Side-chain preferences of a helical minibinder against a bacterial WG repeat-containing protein

A tyrosine on a loop, with a phenylalanine close by on the adjoining strand, is the most distinctive feature of the site studied here. The target is a bacterial WG repeat-containing protein, possibly a single domain of it, and the binder is an 83-residue helical miniprotein. All structures and outcomes described here are computed, not measured, with each effect assessed at the predicted interface.

Target sequence: MNKDVSTDKGQKFFVVEKKYKFGIMDNYRKWIVKPQNYLIKYFDKDIGFIISNGLYYGIMDMQGKLIIKPQYDAIYKFSNKLYKISIKDKIGIINEKGKTILEPKFDYINTDDYPFKFKQGTRYGFFG

Starting binder sequence: MLDNFRVLVLIYKYGNWSVDQAVFVSKLMFKEAKERGLSEEQVEKVVEMLKEKVKGKDRDNEELKKDVKEVFKEFEKEEEKKQ

In silico complex, binder last:
Amino acid sequence: MNKDVSTDKGQKFFVVEKKYKFGIMDNYRKWIVKPQNYLIKYFDKDIGFIISNGLYYGIMDMQGKLIIKPQYDAIYKFSNKLYKISIKDKIGIINEKGKTILEPKFDYINTDDYPFKFKQGTRYGFFG
Amino acid sequence: MLDNFRVLVLIYKYGNWSVDQAVFVSKLMFKEAKERGLSEEQVEKVVEMLKEKVKGKDRDNEELKKDVKEVFKEFEKEEEKKQ
Repeated sequence: MNKDVSTDKGQKFFVVEKKYKFGIMDNYRKWIVKPQNYLIKYFDKDIGFIISNGLYYGIMDMQGKLIIKPQYDAIYKFSNKLYKISIKDKIGIINEKGKTILEPKFDYINTDDYPFKFKQGTRYGFFG
Repeated sequence: MLDNFRVLVLIYKYGNWSVDQAVFVSKLMFKEAKERGLSEEQVEKVVEMLKEKVKGKDRDNEELKKDVKEVFKEFEKEEEKKQ
């Protein structure tokens, strides 16, 4: 059973453990990312990899460079260019380059429908 | 000294866990282990105890949180018997 990152147009990437570090190989057994102290949750060909250090999540590109150092309690992709992030139960939005679009100040943000609905305390609002 | 990534690896390698489950559990276990001053070897034992406790069960995050607390209490009881 492969613990693969997602497939990218017929190319398959594999999470490979070596000496308690994790890296990414392509289907030709070449390192895309050499073993590092991060666990890999998700691959997005447009931004890279959602990774964790065991406490926080971050984002790493296809060259192994941190776009976002591990600092968020959760990171979820909800569109091609936008991610929902959380810190201490407050939700925000960042883009694919790690730029903050919405500061993590909201109790929740509903991104299933457009315009996006948010809650902050007892107030509700929309982005869109 | 105890490293949070090492705890994550112990949990992820020895369980049938998603990345998110492993991160959630490792965060809880690291906090408990650090508060108790446990060695890496002791944490490995607690991880084995947790694995046996949840074996064959479908657990949500609240149940896992309870399970983690229970195995640390059980570990403490076992260590007290060794005095």

The binder initially lays its first helix across the target's Tyr20, Phe22 and Leu39, while its second helix meets Lys41, Leu55 and Tyr57. Each design is made from the best one so far, called the reference, and compared with it. Edits always refer to the binder.

1. The first design combines N4S, L8F, K13L and D20I. In the reference, Asn4 hydrogen-bonds to the backbone of target Asn53 and rests on Leu55, Leu8 lies against target Leu39 and Gly54, and Lys13 grazes target Glu17 and Tyr20. Asp20 forms a salt bridge with target Lys41 and a hydrogen bond with Tyr57. The combination is flagged as probably far looser than the reference, and no reliable pose emerges. Isoleucine cannot replace the polar bonds of aspartate, and phenylalanine may crowd position 8, but no single edit can be blamed.

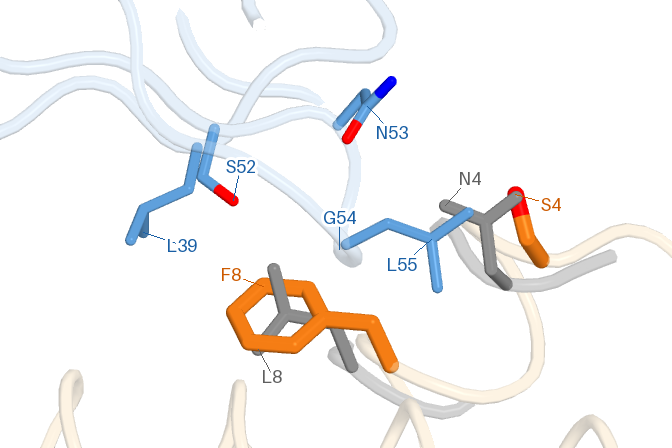
L8F and N4S near target Leu39, Asn53, Gly54 and Leu55, with old side chains in gray, new ones in orange and target residues in blue. The close-ups each come from a single predicted structure, whose polar contacts are dashed; the text goes by what most predictions agree on, which may be fewer bonds.

2. D20Y alone replaces the binder aspartate that pairs with target Lys41 and Tyr57. Swapped into the reference, it is predicted to impair binding, and the binder's placement becomes uncertain. Tyrosine can hydrogen-bond, but it is bulky and uncharged, so the site probably prefers a compact carboxylate that serves both partners.

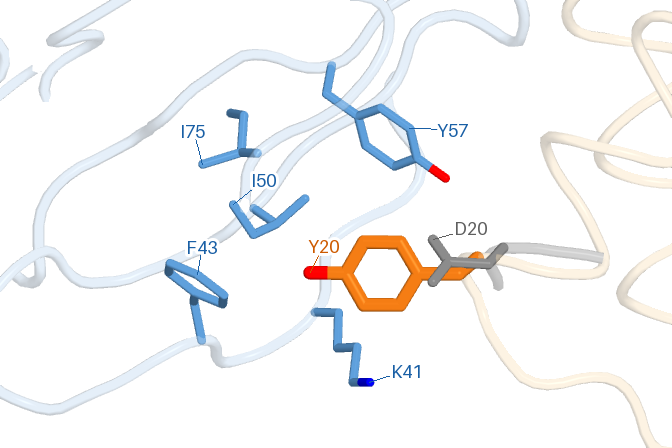
D20Y among target Lys41, Phe43, Ile50, Tyr57 and Ile75.

3. N4Q and S26E lengthen two binder residues that hydrogen-bond to the target backbone, Asn4 at Asn53 and Ser26 at Gly54. Under these edits, predicted affinity goes down sharply, and the model settles on no dependable arrangement. Both positions lie close to the same target loop, which may leave little room for longer side chains.

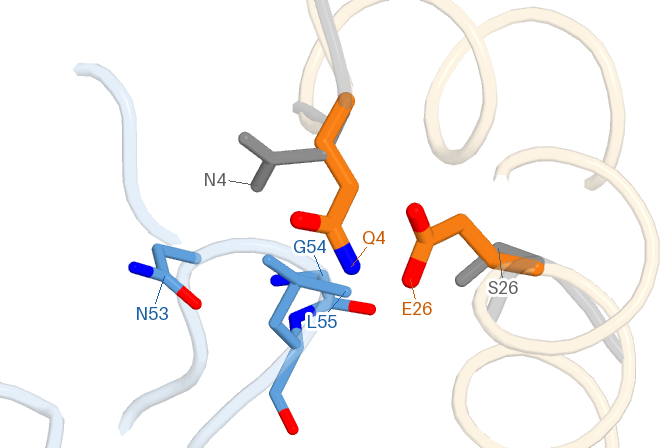
N4Q and S26E laid onto the earlier design's pose, beside target Asn53, Gly54 and Leu55.

4. D20Y is now paired with K27M. Asp20 engages target Lys41 and Tyr57, while Lys27 lies along target Leu55, hydrogen-bonds to its backbone and forms a salt bridge with Asp73. Predicted affinity is greatly diminished versus the reference, with no trustworthy pose. The loss exceeds that of D20Y alone, suggesting that methionine, which mimics the aliphatic stem of lysine but lacks its amine, adds a cost of its own.

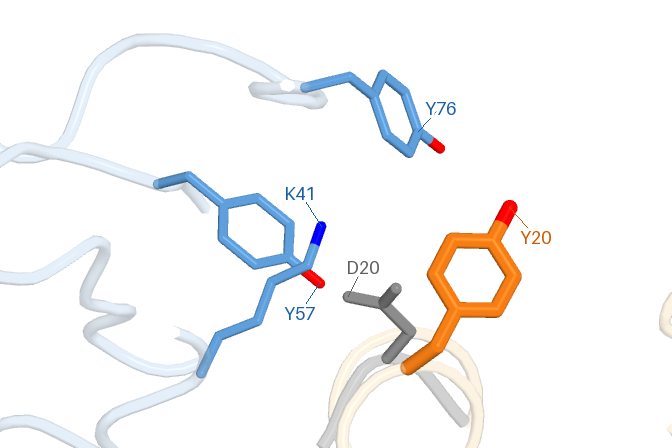
D20Y laid onto the earlier design's pose, with target Lys41, Tyr57 and Tyr76.

5. This design carries N4H, R6V, Y12D and S26K. Asn4 and Ser26 bond to the target's Asn53–Gly54 backbone, Arg6 leans on target Tyr20, and Tyr12 covers target Lys3, Phe22 and Leu39. Once these edits are in the sequence, affinity is expected to be much lower. No convincing complex is obtained. Trading an aromatic ring for a charge over a largely nonpolar patch is a plausible cause, as is a long side chain at position 26.

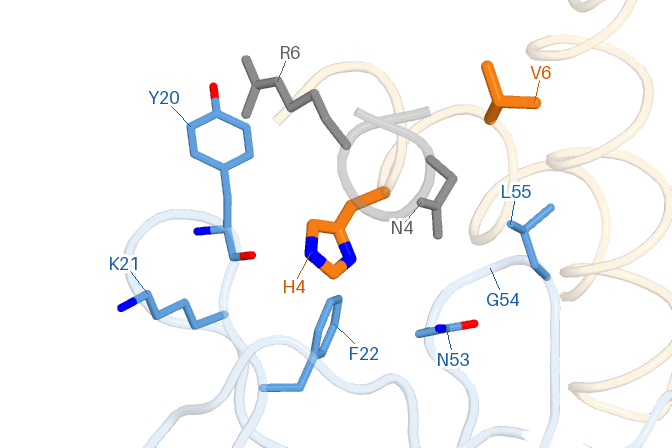
N4H and R6V laid onto the earlier design's pose, near target Tyr20, Phe22, Asn53 and Leu55.

6. V9A, Y12F, V19D and S26E are made together. Val9 contacts target Tyr20 and Phe22, Tyr12 contacts target Lys3, Phe22 and Leu39, Val19 sits on target Leu39 and Lys41, and Ser26 bonds to target Gly54. Modelled binding after these edits is greatly reduced, and the docking is unresolved. Aspartate at position 19 would put a charge against a leucine, and position 26 is again enlarged, though either explanation is tentative.

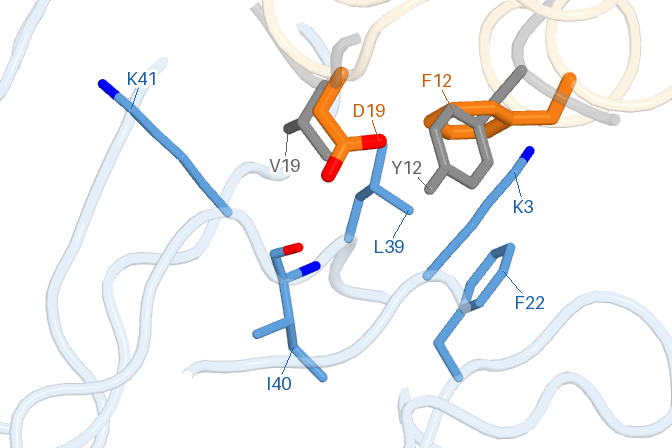
Y12F and V19D laid onto the earlier design's pose, with target Lys3, Phe22, Leu39 and Lys41.

7. F5Y adds a hydroxyl to the binder ring that nestles among target Phe22, Asn37, Tyr38 and Asn53. The design is flagged as probably indistinguishable from the reference and is not kept. Tyr5 hydrogen-bonds to the backbone of target Tyr20 and gains a main-chain bond with Asn53, but no longer contacts Phe22. The polar gains may simply offset the lost aromatic packing.

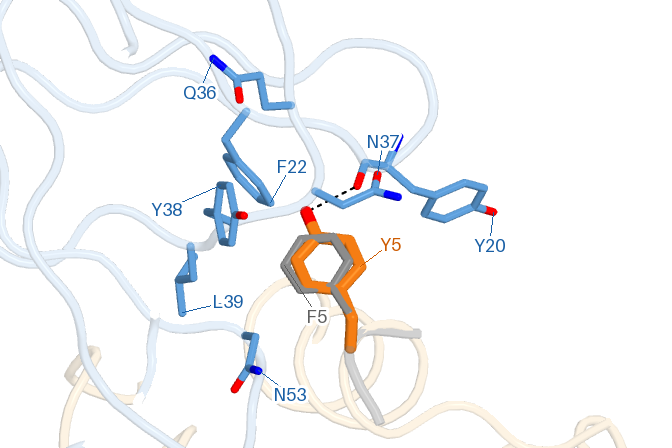
F5Y surrounded by target Tyr20, Phe22, Asn37, Tyr38 and Asn53.

8. L8A and V19Q alter two binder residues that share target Leu39, with Leu8 also reaching Gly54 and Val19 reaching Lys41. Introduced into the reference, they are predicted to impair binding severely, leaving no credible pose. One edit removes nonpolar bulk and the other introduces a polar amide, so together they may leave Leu39 poorly covered.

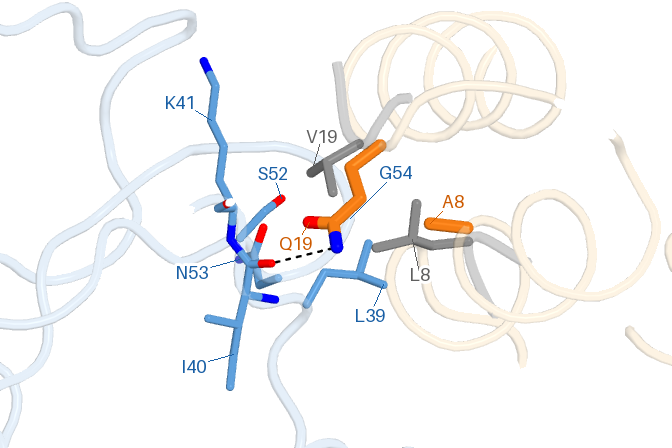
V19Q and L8A near target Leu39, Lys41, Asn53 and Gly54.

9. F30I changes a second-helix residue that only brushes target Leu55. Under this edit, computed affinity holds steady, and the reference stands. Ile30 makes glancing contact with target Gly54 and Leu55. Elsewhere, binder Phe5 gains target Leu39 and binder Asn4 loses its bond to Asn53. Position 30 seems too peripheral for this exchange to matter.

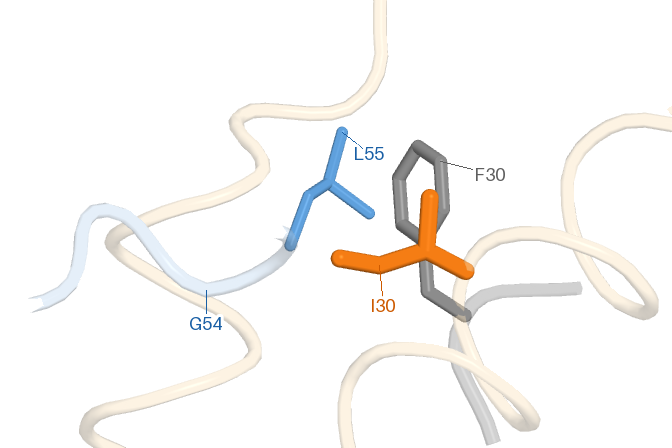
F30I beside target Gly54 and Leu55.

10. R6Q and V9A shorten two first-helix residues, both of which rest on target Tyr20, with Val9 also touching Phe22. Predicted affinity is improved over the reference, and both edits are carried forward. Gln6 and Ala9 keep the same partners, while binder Leu10 now reaches target Tyr20 and Phe5 reaches Leu39. The salt bridge from binder Lys27 to target Asp73 disappears. Smaller side chains may let the helix settle closer to the aromatic pair, although the two edits cannot be credited separately.

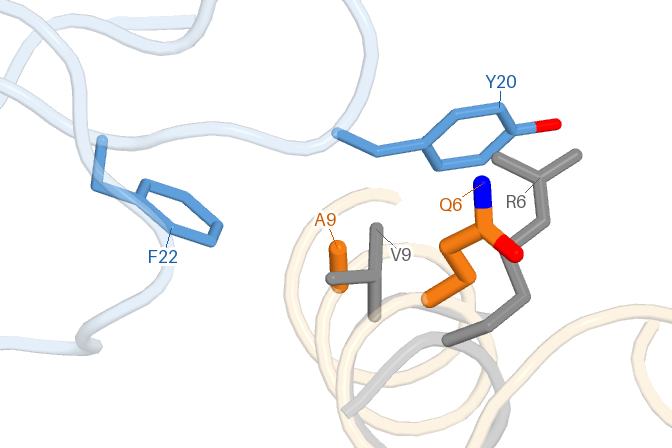
V9A and R6Q against target Tyr20 and Phe22.

11. Y14E replaces a first-helix tyrosine that has no lasting contact with the target. With this edit in the sequence, affinity is expected to be higher, and the design becomes the reference. Glu14 makes no lasting contact either, so the contacts do not explain the gain. An indirect effect of removing the ring is possible.

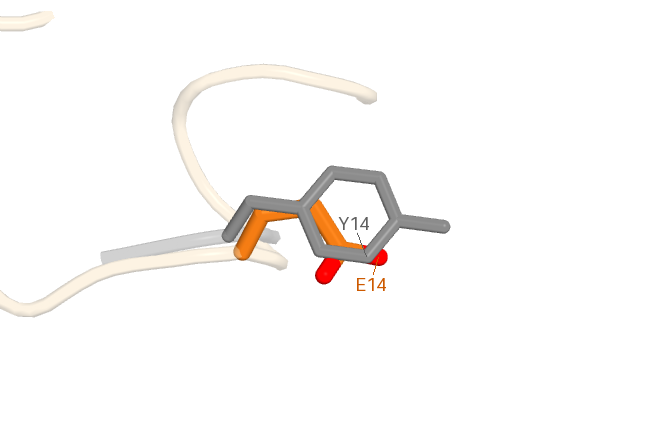
Y14E, with no target residue close enough to be drawn.

12. F5Y is tested on the new reference, where Phe5 touches target Phe22, Asn37, Tyr38, Leu39 and Asn53. Modelled binding after the edit is greatly reduced. Tyr5 again bonds to the backbone of target Tyr20, but gives up Leu39. Binder Leu2 and Gln6 lose target Tyr20 and Ala9 loses Phe22, while binder Leu8, Lys13 and Val23 gain target Gly54, Tyr20 and Tyr57, respectively. Accommodating the hydroxyl may shift the helix unfavorably here, though these exchanges hardly account for so large a loss.

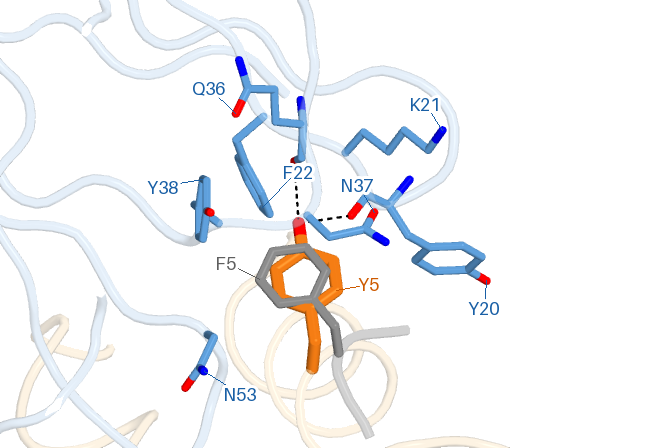
F5Y with target Tyr20, Phe22, Asn37, Tyr38 and Asn53.

13. F5Y is combined with L8A, S26G and F30Y. In the reference, Phe5 sits among target Phe22, Asn37, Tyr38, Leu39 and Asn53, and Leu8 rests on Leu39. Ser26 now only skims target Gly54, and Phe30 has no persistent partner. The design is flagged as probably tighter than the reference, and all four edits are carried forward. Tyr5 hydrogen-bonds to the backbones of target Tyr20 and Tyr38 and keeps Leu39, though not Phe22. Ala8 makes only light contact, Gly26 and Tyr30 make none that lasts, and binder Val23 gains target Gly54. Since F5Y alone is unfavorable on the same background, its companions evidently matter. Reduced bulk at positions 8 and 26 may give the tyrosine room to seat properly.

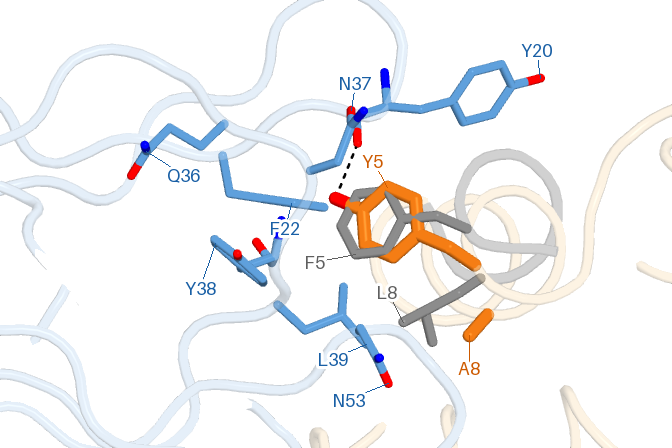
F5Y and L8A near target Tyr20, Asn37, Tyr38, Leu39 and Asn53.

14. K27N shortens the binder lysine that lies along target Leu55 and bonds to its backbone. Swapped into the reference, it is predicted to weaken binding. Asn27 merely grazes target Gly54 and Leu55, and the hydrogen bond is gone. Taken with K27M in design 4, this suggests that the position needs both length and a hydrogen-bond donor at the tip.

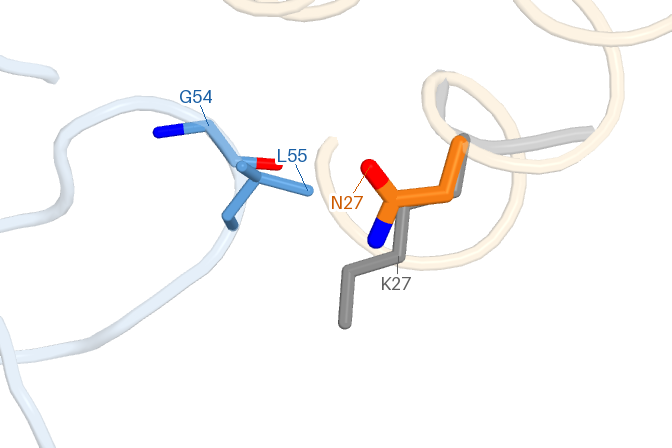
K27N next to target Gly54 and Leu55.

15. This design makes N4A, Q6E, I11V and E14V. Asn4 now bonds to the backbone of target Gly54 and touches Leu55, Gln6 brushes target Tyr20, and Ile11 and Glu14 have no steady partners. Under these edits, predicted affinity holds level, and none is adopted. Ala4 keeps Leu55 without the hydrogen bond, Glu6 still brushes Tyr20, and both valines remain out of contact. Unless opposing effects cancel, the Asn4 bond is dispensable and position 14 does not require a negative charge.

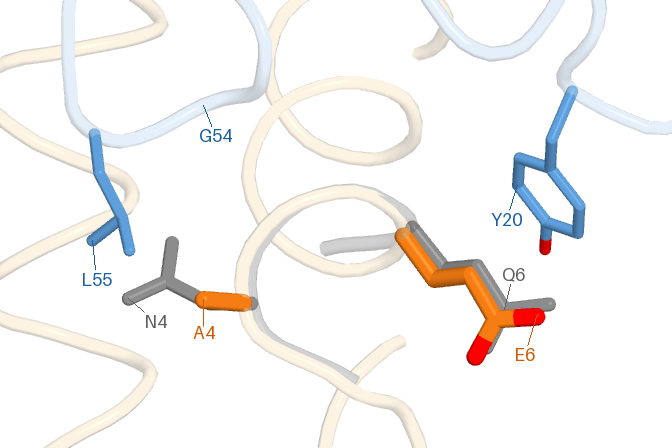
N4A and Q6E with target Tyr20, Gly54 and Leu55.

16. Y5H is paired with K13L. Tyr5 bonds to the backbones of target Tyr20 and Tyr38 and also contacts Asn37, Leu39 and Asn53, while Lys13 by now forms a salt bridge with target Glu17. Predicted affinity is diminished versus the reference. His5 retains only target Asn37, and Leu13 trades the salt bridge for packing against target Met1, Glu17 and Phe22. Binder Ala8 gains target Leu39, but Lys27 loses its backbone bond. Histidine is probably too short to span the pocket, although the lost charge pair may also contribute.

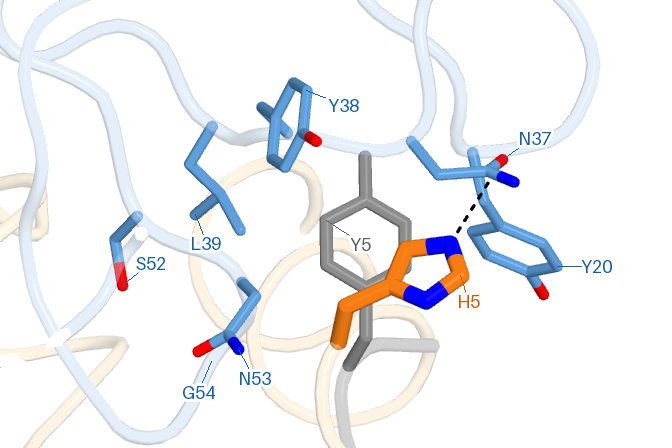
Y5H among target Tyr20, Asn37, Tyr38, Leu39 and Asn53.

17. N16D alters a binder loop residue that has no steady contact with the target. Once it is in the sequence, affinity is expected to be essentially unchanged, and the reference is kept. Asp16 also stays clear of the target, so its charge presumably finds nothing to attract or repel.

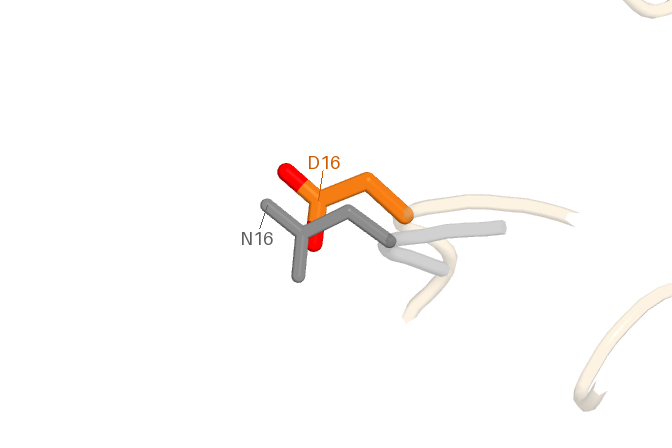
N16D, with no target residue near enough to be shown.

The best design overall is design 13, which carries F5Y, R6Q, L8A, V9A, Y14E, S26G and F30Y. It is predicted to bind far better than the starting binder, and its interface is modelled with confidence.

Final binder sequence: MLDNYQVAALIYKEGNWSVDQAVFVGKLMYKEAKERGLSEEQVEKVVEMLKEKVKGKDRDNEELKKDVKEVFKEFEKEEEKKQ

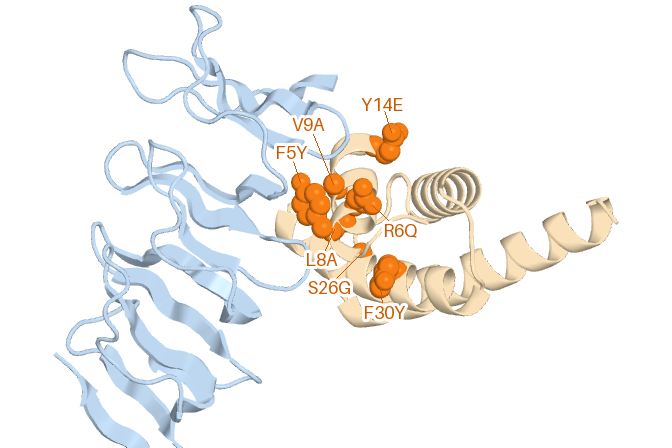
The whole final complex, with the target in pale blue, the binder in pale orange and side chains that differ from the start as orange spheres.

The predictions favor a binder that surrounds target Tyr20 and fills the neighboring pocket lined by Asn37, Tyr38, Leu39 and Asn53. Binder Leu2, Ala9 and Leu10 pack around Tyr20, and Glu40 on the third helix hydrogen-bonds to it. Position 5 calls for a full-sized aromatic ring, with tyrosine favored only in the company of the edits at 8, 26 and 30. Small residues at 8, 9 and 26 appear to suit this arrangement, although none is tested alone. Tyr12 and Val19 cover the nonpolar surface around target Leu39, and Val23 rests on target Gly54 and Tyr57.

Among polar contacts, the predictions most clearly favor aspartate at binder position 20, facing target Lys41 and Tyr57, and lysine at 27, reaching the backbone of target Leu55. The pairing of binder Lys13 with target Glu17 is supported less directly, while positions 11, 16 and 30 appear tolerant of modest changes. The predictions argue against replacing Asp20 with an uncharged residue or shortening Lys27. On the weaker evidence of combined edits, they also argue against long charged side chains at 26, histidine at 5, aspartate at 12 and polar residues at 19.